Client: The target is an acetyltransferase from Cyanobacteriota, or possibly one domain of it. Its sequence is: MLDQQKRLCSPEEIEQAITELERYRERIVNDLFQSARRVDVPHKTAMANIGKNPEIMRIDAKIEALQAKQSQLR

The binder is a nanobody, and its starting sequence is: ELQLVESGGGLVQAGGSLTVSCAASGFTFRHATMHWSRQAPGKERELVATIFLRGIIIYADTVKGRFTISRDNAKNTLYLQMNSLKPEDTAMYYCARVLSFSSGSVYWGQGTQVTVSG

Backbone model:
Amino acid sequence: MLDQQKRLCSPEEIEQAITELERYRERIVNDLFQSARRVDVPHKTAMANIGKNPEIMRIDAKIEALQAKQSQLR
Amino acid sequence: ELQLVESGGGLVQAGGSLTVSCAASGFTFRHATMHWSRQAPGKERELVATIFLRGIIIYADTVKGRFTISRDNAKNTLYLQMNSLKPEDTAMYYCARVLSFSSGSVYWGQGTQVTVSG
């Protein structure tokens, strides 16, 4: 599914796609945060490192693009 | 339209307790990662606590063990229960919806003032 674009026609479909991406993102964030806690990384630093993760960056970019489309459809 | 409205701030004695609330509207609250931040006079905004959509919670070390973040998805409300308050907890407390972890983009509420007197 690497090059597949979601075909999104309605605000409800866009919201569902965002929700699925947020669920996937949360799983990755949880794994990264658990690793940071084992070495007592401060909360702010842990959040910053999560934001630099390449997979998180890709998911965030997809969410932002979908949110922009959702705003345009209103 | 997206709105976050904080309330419940006030003056409290050191060692006391206070709960602040954030009423949310204009988005699907149960699917959002939410956090509380605070800003003391002359200081930068500090991340206090984060709650994720599946209930994972992260606290800043400065508040761990004293503060509790929670959410009521039926009421679209985020809470911060603050116990064992210290003068250094004095700040404007902001509710925020996380939009992006990578850019750090958030939507902020207007804030509620918490003042802890010694």

What is the site like?

Consultant: It is mostly helical, with hydrophobic side chains set among acidic and basic ones. Every structure and effect I describe is a computational prediction about the interface, not a measurement. Numbering runs sequentially along each chain, not by an antibody scheme. Each variant is compared with the incumbent, meaning the best design so far.

Client: What happens with Y59V and S100G together?

Consultant: Binder Tyr59, in CDR2, only grazes target His43, while Ser100, in CDR3, hydrogen-bonds to target Asp60. Predicted affinity falls sharply. The variant cannot be placed reliably on the target, and this pairing alone cannot tell us which substitution is responsible.

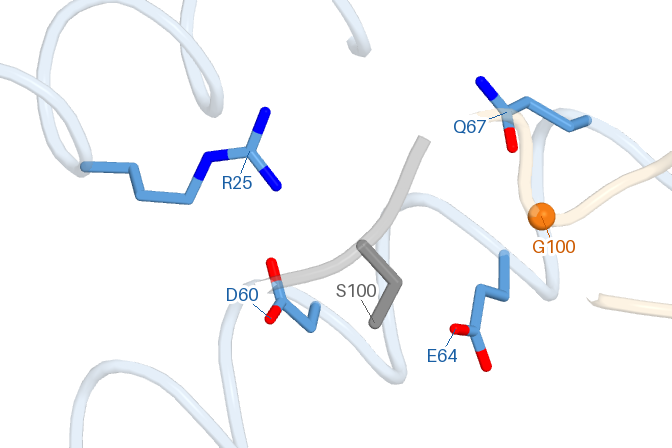
S100G is overlaid on the earlier pose, with the old side chain gray, the new residue orange, and target Arg25, Asp60, Glu64 and Gln67 blue. Dashes in these pictures mark polar contacts in a single prediction; the description keeps to bonds found in a majority of the models.

Client: How about S102G?

Consultant: Ser102, also in CDR3, lies against target Gly51, Met57 and Asp60, hydrogen-bonding to that aspartate through both backbone and side chain. The predicted effect is strongly negative, and no dependable binding arrangement emerges. Glycine may remove useful packing or leave the loop too flexible.

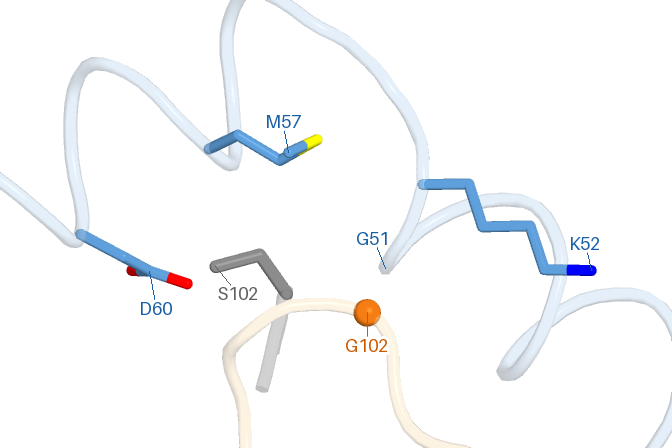
S102G is shown with target Gly51, Lys52, Met57 and Asp60.

Client: And F101T, between those serines?

Consultant: Binder Phe101 rests against target Arg25, Met47 and Ile50, with a backbone hydrogen bond to Asp60. Predicted affinity is far lower with threonine. The new contacts are too uncertain to read, but a short polar side chain probably cannot cover the hydrophobic surface that the ring does.

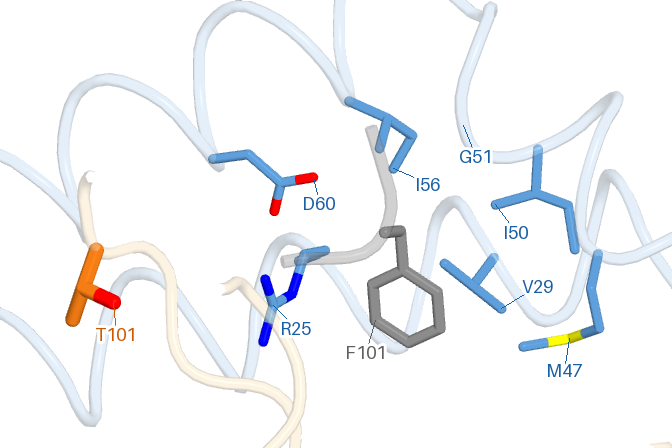
F101T is overlaid on the earlier pose near target Arg25, Val29, Met47, Ile50 and Asp60.

Client: What does F52L do?

Consultant: Phe52, in CDR2, contacts target Glu26 and Val29. Predicted affinity is about the same, so the starting design remains the incumbent. Leucine reaches the same residues, which suggests that this contact does not require an aromatic ring.

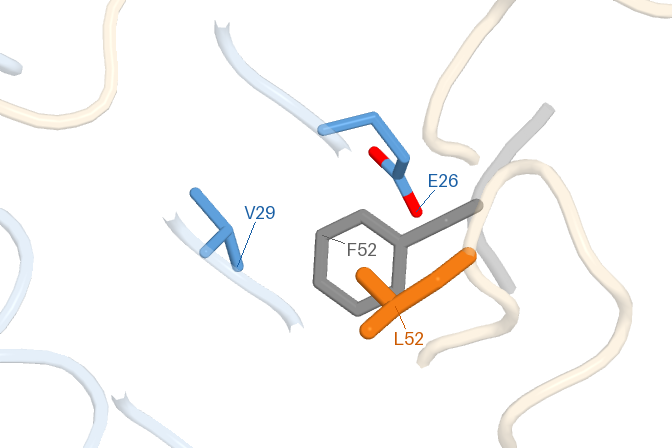
F52L appears beside target Glu26 and Val29.

Client: What about S102A?

Consultant: This again replaces the serine that touches target Gly51 and Met57 and bonds to Asp60. The predicted effect is roughly neutral, and alanine is not adopted. It keeps the Met57 and Asp60 contacts and the backbone bond, but loses the side-chain bond and the Gly51 contact. Elsewhere, binder Ala60 loses its backbone bond to target His43. Set beside glycine, this suggests that having a small side chain matters more than having the hydroxyl.

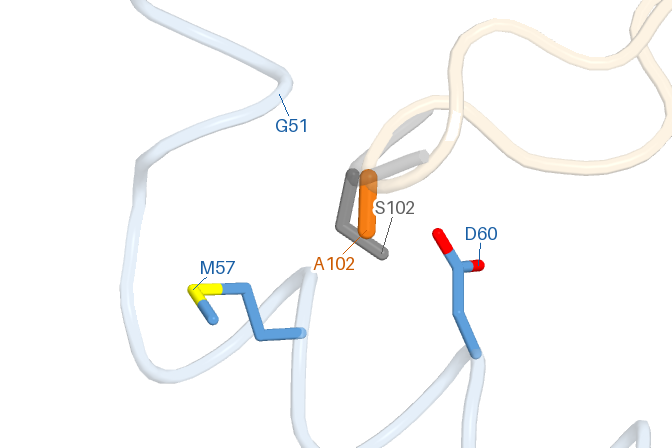
S102A is shown with target Gly51, Met57 and Asp60.

Client: How does S103K fare?

Consultant: Ser103, in CDR3, makes only faint contact with target Glu64. Predicted affinity rises, and this variant becomes the incumbent. Lysine forms a salt bridge with that glutamate, so its reach and positive charge are the likely explanation. The gain comes even though binder Ala60 loses its backbone bond to target His43.

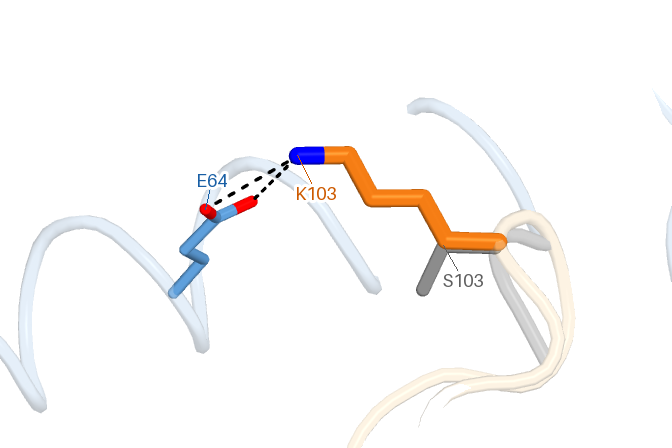
S103K appears beside target Glu64.

Client: With Lys103 in the binder, what do Y59W and F101T do?

Consultant: Tyr59 brushes target His43, and Phe101 now contacts target Arg25, Val29 and Met47 while its backbone bonds to Asp60. Predicted affinity is lower, so neither substitution is kept. The binder shifts, leaving Trp59 without a consistent partner and Thr101 bonded backbone to backbone with target Gly51. Binder His35, Ser37 and Ile58 pick up target Met47, His43 and Asn30 respectively, but Ser102 loses target Met57 and its bonds to Asp60. The new contacts apparently do not make up for the disturbed CDR3.

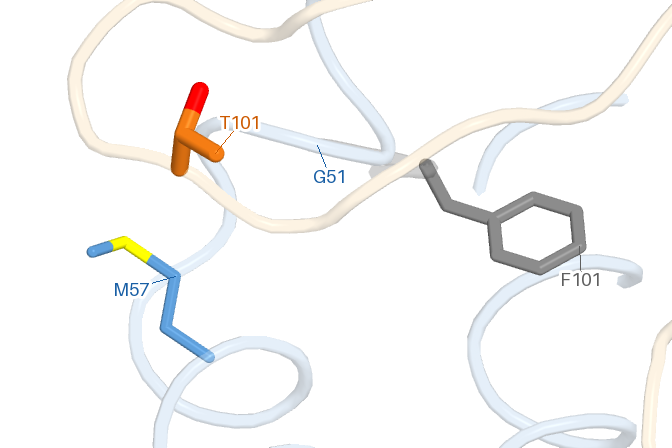
F101T is shown near target Gly51 and Met57, with the old binder overlaid on the new pose.

Client: And H31F combined with I58K?

Consultant: His31, in CDR1, hydrogen-bonds to target Thr19, and Ile58, in CDR2, leans on target Phe33. Predicted affinity falls steeply, with no trustworthy placement for the variant. Putting a charge against an aromatic surface could be costly, though the pair does not separate the two effects.

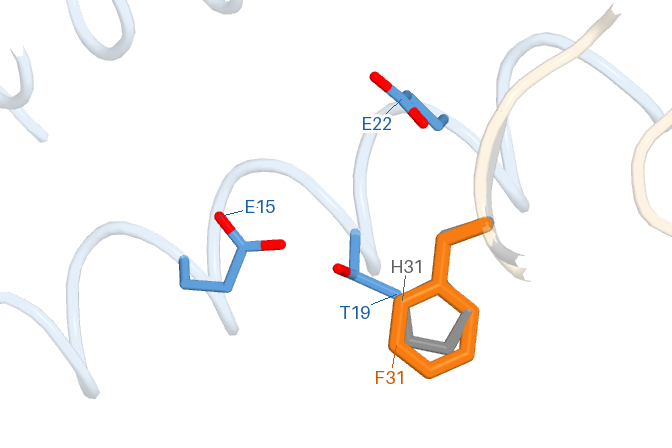
H31F is overlaid on the earlier pose near target Glu15, Thr19 and Glu22.

Client: What about S102D with K103T?

Consultant: Binder Ser102 touches target Met57 and bonds to Asp60, while Lys103 pairs with target Glu64. Here the predicted effect is large and negative. No reliable arrangement is found. Plausibly the new aspartate is repelled by these acidic target residues just as threonine removes the favorable positive charge, but either change could dominate.

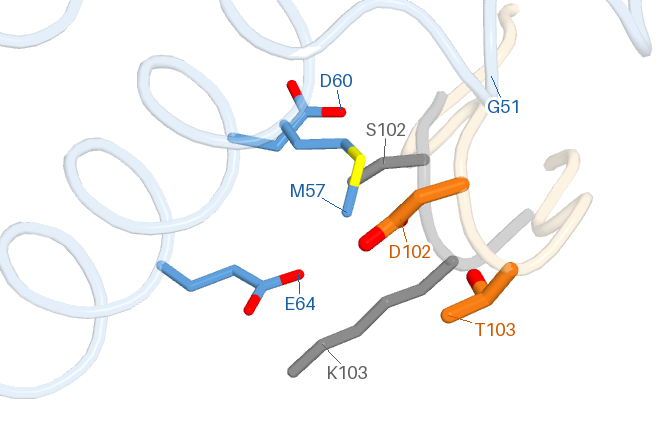
S102D and K103T are shown with target Gly51, Met57, Asp60 and Glu64.

Client: What does H31F do alone?

Consultant: It replaces the histidine bonded to target Thr19. Predicted affinity is essentially unchanged, and the incumbent stands. Phenylalanine rests against the same threonine, apparently trading a hydrogen bond for comparable packing. That points to I58K as the likelier cause of the loss when the two are paired.

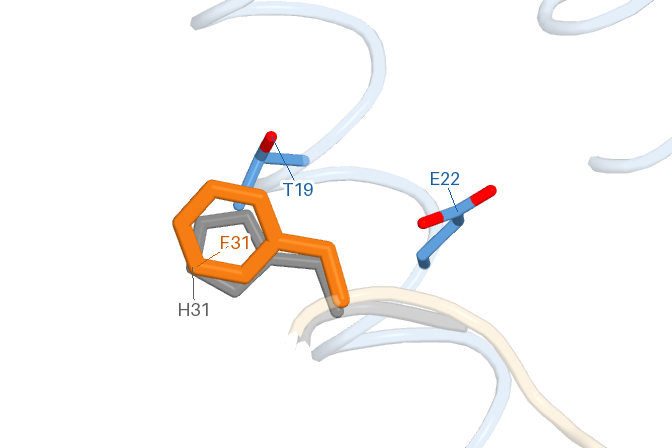
H31F appears beside target Thr19 and Glu22.

Client: And S100G alone?

Consultant: Binder Ser100 hydrogen-bonds to target Asp60. With glycine there, predicted affinity is much lower, and the binder has no well-defined placement. The lost bond, a looser CDR3 or both may be responsible. This substitution could therefore account for the result with Y59V, though that does not show Y59V to be harmless.

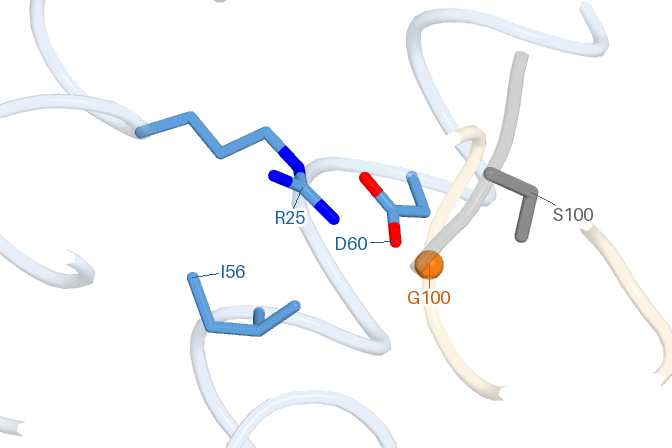
S100G is shown with target Arg25, Ile56 and Asp60.

Client: How about G55H?

Consultant: Gly55, in CDR2, scarcely reaches target Glu26. The predicted effect is about neutral, so glycine stays. Histidine finds no lasting partner, although the binder shifts so that its His31 meets target Arg23 and its Phe52 meets target Met47 and Ile50. Added contacts evidently need not raise predicted affinity.

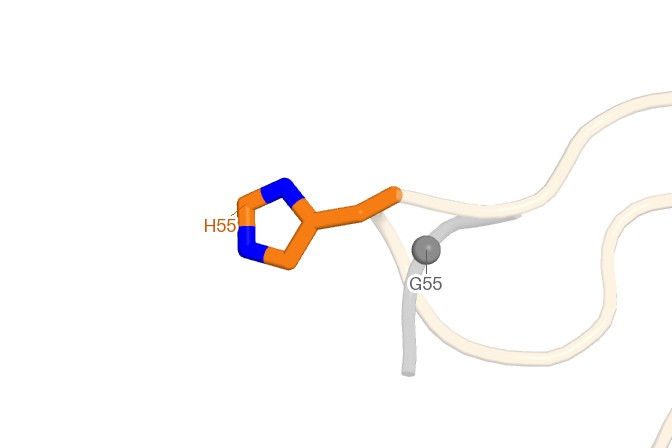
G55H is shown with the old binder overlaid on the new pose and no target residue near enough to draw.

Client: What happens with I58V?

Consultant: Binder Ile58 sits against target Phe33. Predicted affinity falls. Valine still touches Phe33 and also reaches target His43, while binder Phe52 gains target Met47, so the contacts do not explain the loss. The shorter side chain may simply fit less snugly.

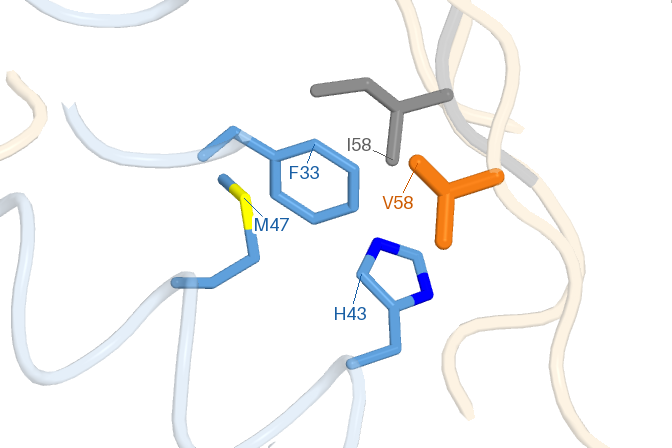
I58V appears with target Phe33, His43 and Met47.

Client: And S102Y?

Consultant: The serine contacts target Met57 and bonds to Asp60 through backbone and side chain. Predicted affinity is far lower with tyrosine, which keeps the packing and backbone bond but lacks the side-chain bond. Alanine lacks that bond too, at no clear cost, so bulk in a tight space is the more likely problem.

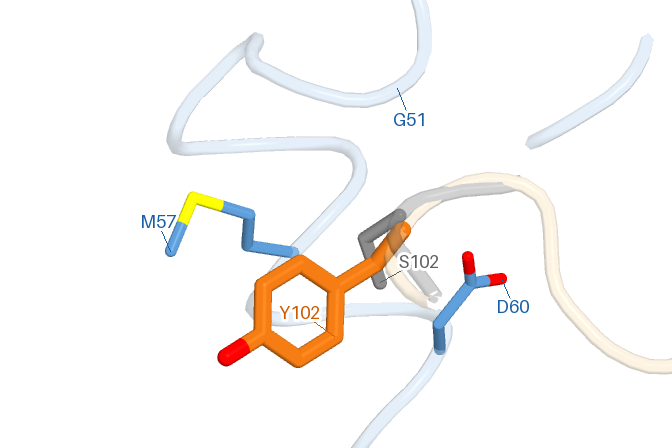
S102Y is shown with target Gly51, Met57 and Asp60.

Client: What is the effect of F101L?

Consultant: Binder Phe101 nestles against target Arg25, Val29 and Met47, and its backbone bonds to target Asp60. The predicted effect is heavily negative, so phenylalanine stays. The variant's placement is too uncertain to assign contacts. Since leucine and threonine both fall short here, hydrophobicity alone seems insufficient, and the size or flat shape of the ring probably matters.

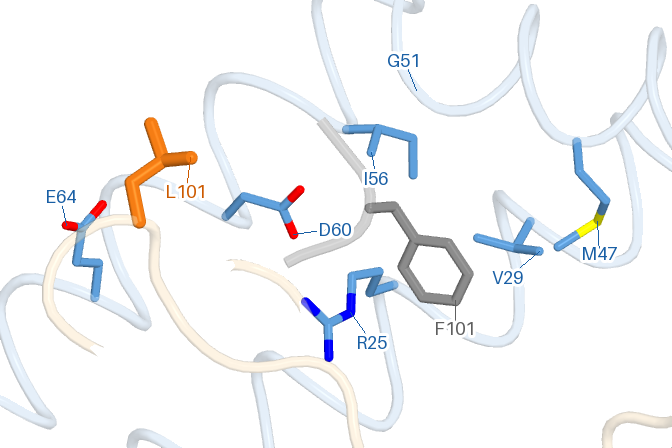
F101L is overlaid on the earlier pose near target Arg25, Val29, Met47, Ile56 and Asp60.

Client: What about F52S together with K103R?

Consultant: Binder Phe52 lies against target Glu26 and Val29, and Lys103 forms the salt bridge to target Glu64. The predicted effect is positive, and both substitutions pass into the new incumbent. Ser52 touches and hydrogen-bonds to target Asn30, while Arg103 preserves the bridge. The binder also shifts: its His31 meets target Arg23, its Thr33 makes a backbone bond to target Glu26, and its Thr50 meets target Phe33. A smaller residue at binder position 52 may allow this reseating, but neither substitution can be credited alone.

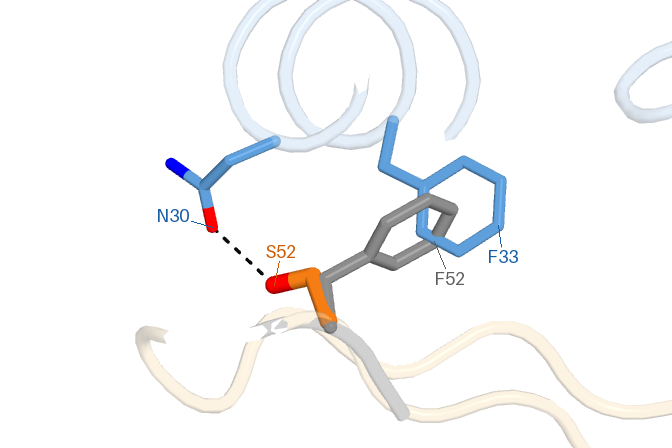
F52S is shown near target Asn30 and Phe33, with the old binder overlaid on the new pose.

Client: How does L53G fare?

Consultant: In this incumbent, Leu53 of CDR2 contacts target Glu26, Arg27 and Asn30. Predicted affinity is higher, so glycine is carried forward. It makes a backbone hydrogen bond to target Glu26, and binder His31 gains target Glu22. Some packing disappears, between binder Ser52, Ile56 and Phe101 and target Asn30, Arg37 and Glu26 respectively. Leucine makes a backbone bond to Glu26 in the starting design too, so removing its side chain may let the shifted loop settle back against the helix.

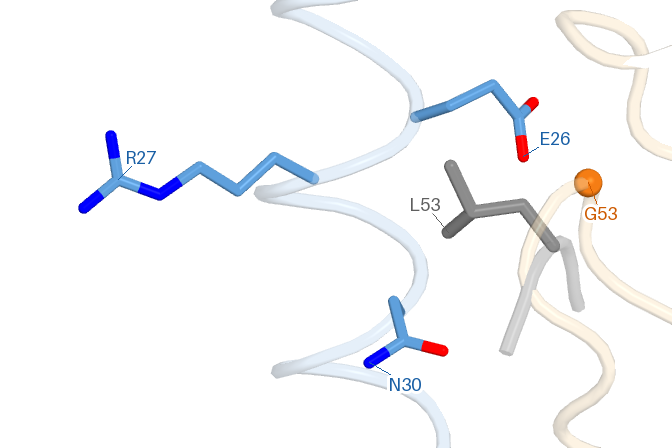
L53G appears with target Glu26, Arg27 and Asn30.

Client: What does R97I do?

Consultant: Arg97, in CDR3, forms a salt bridge with target Glu22. Predicted affinity falls a long way, and arginine is retained. Isoleucine has no persistent target contact, and the binder adopts a different pose. The charge pair probably helps to hold its orientation.

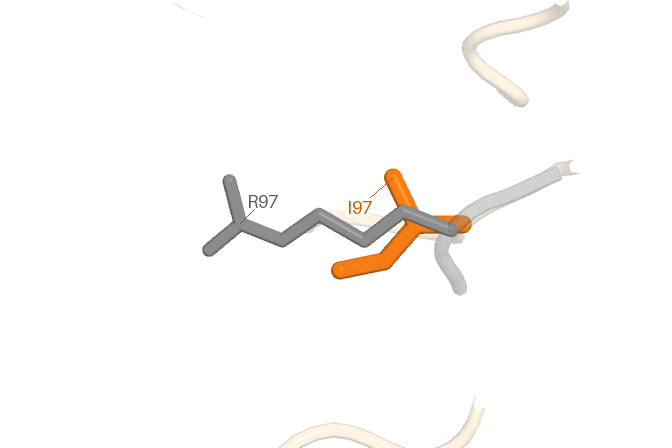
R97I is shown with the old binder overlaid on the new pose and no target residue within drawing range.

Client: Which design comes out best overall?

Consultant: The one carrying F52S, L53G and S103R relative to the start, with far higher predicted affinity and a confidently modelled interface. Its sequence is: ELQLVESGGGLVQAGGSLTVSCAASGFTFRHATMHWSRQAPGKERELVATISGRGIIIYADTVKGRFTISRDNAKNTLYLQMNSLKPEDTAMYYCARVLSFSRGSVYWGQGTQVTVSG

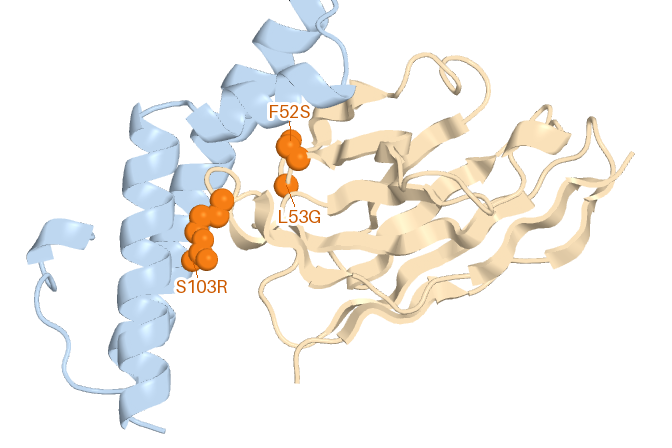
The whole final complex is shown with the target pale blue, the binder pale orange and the side chains that differ from the start as orange spheres.

Client: So what does this target want from a binder?

Consultant: The predictions favor a CDR3 matched to the target's acidic residues: Arg97 for target Glu22, lysine or arginine at 103 for target Glu64, and Ser100 for target Asp60. Binder position 102 suits a small residue, serine or alanine. Phe101 supplies a large ring for the patch formed by target Arg25, Val29, Met47, Ile50 and Ile56.

In CDR2, they favor isoleucine at 58 against target Phe33, and small residues at 52 and 53 near target Asn30 and Glu26, at least alongside binder Arg103. Binder positions 31 and 55 tolerate the substitutions tried. The predictions argue against glycine at 100 or 102, bulk at 102, a smaller side chain at 101 or 58, and losing the charge at 97. Less certainly, since the evidence comes from pairs, they also disfavor lysine at 58 and an acidic residue at 102, beside the target's Asp60.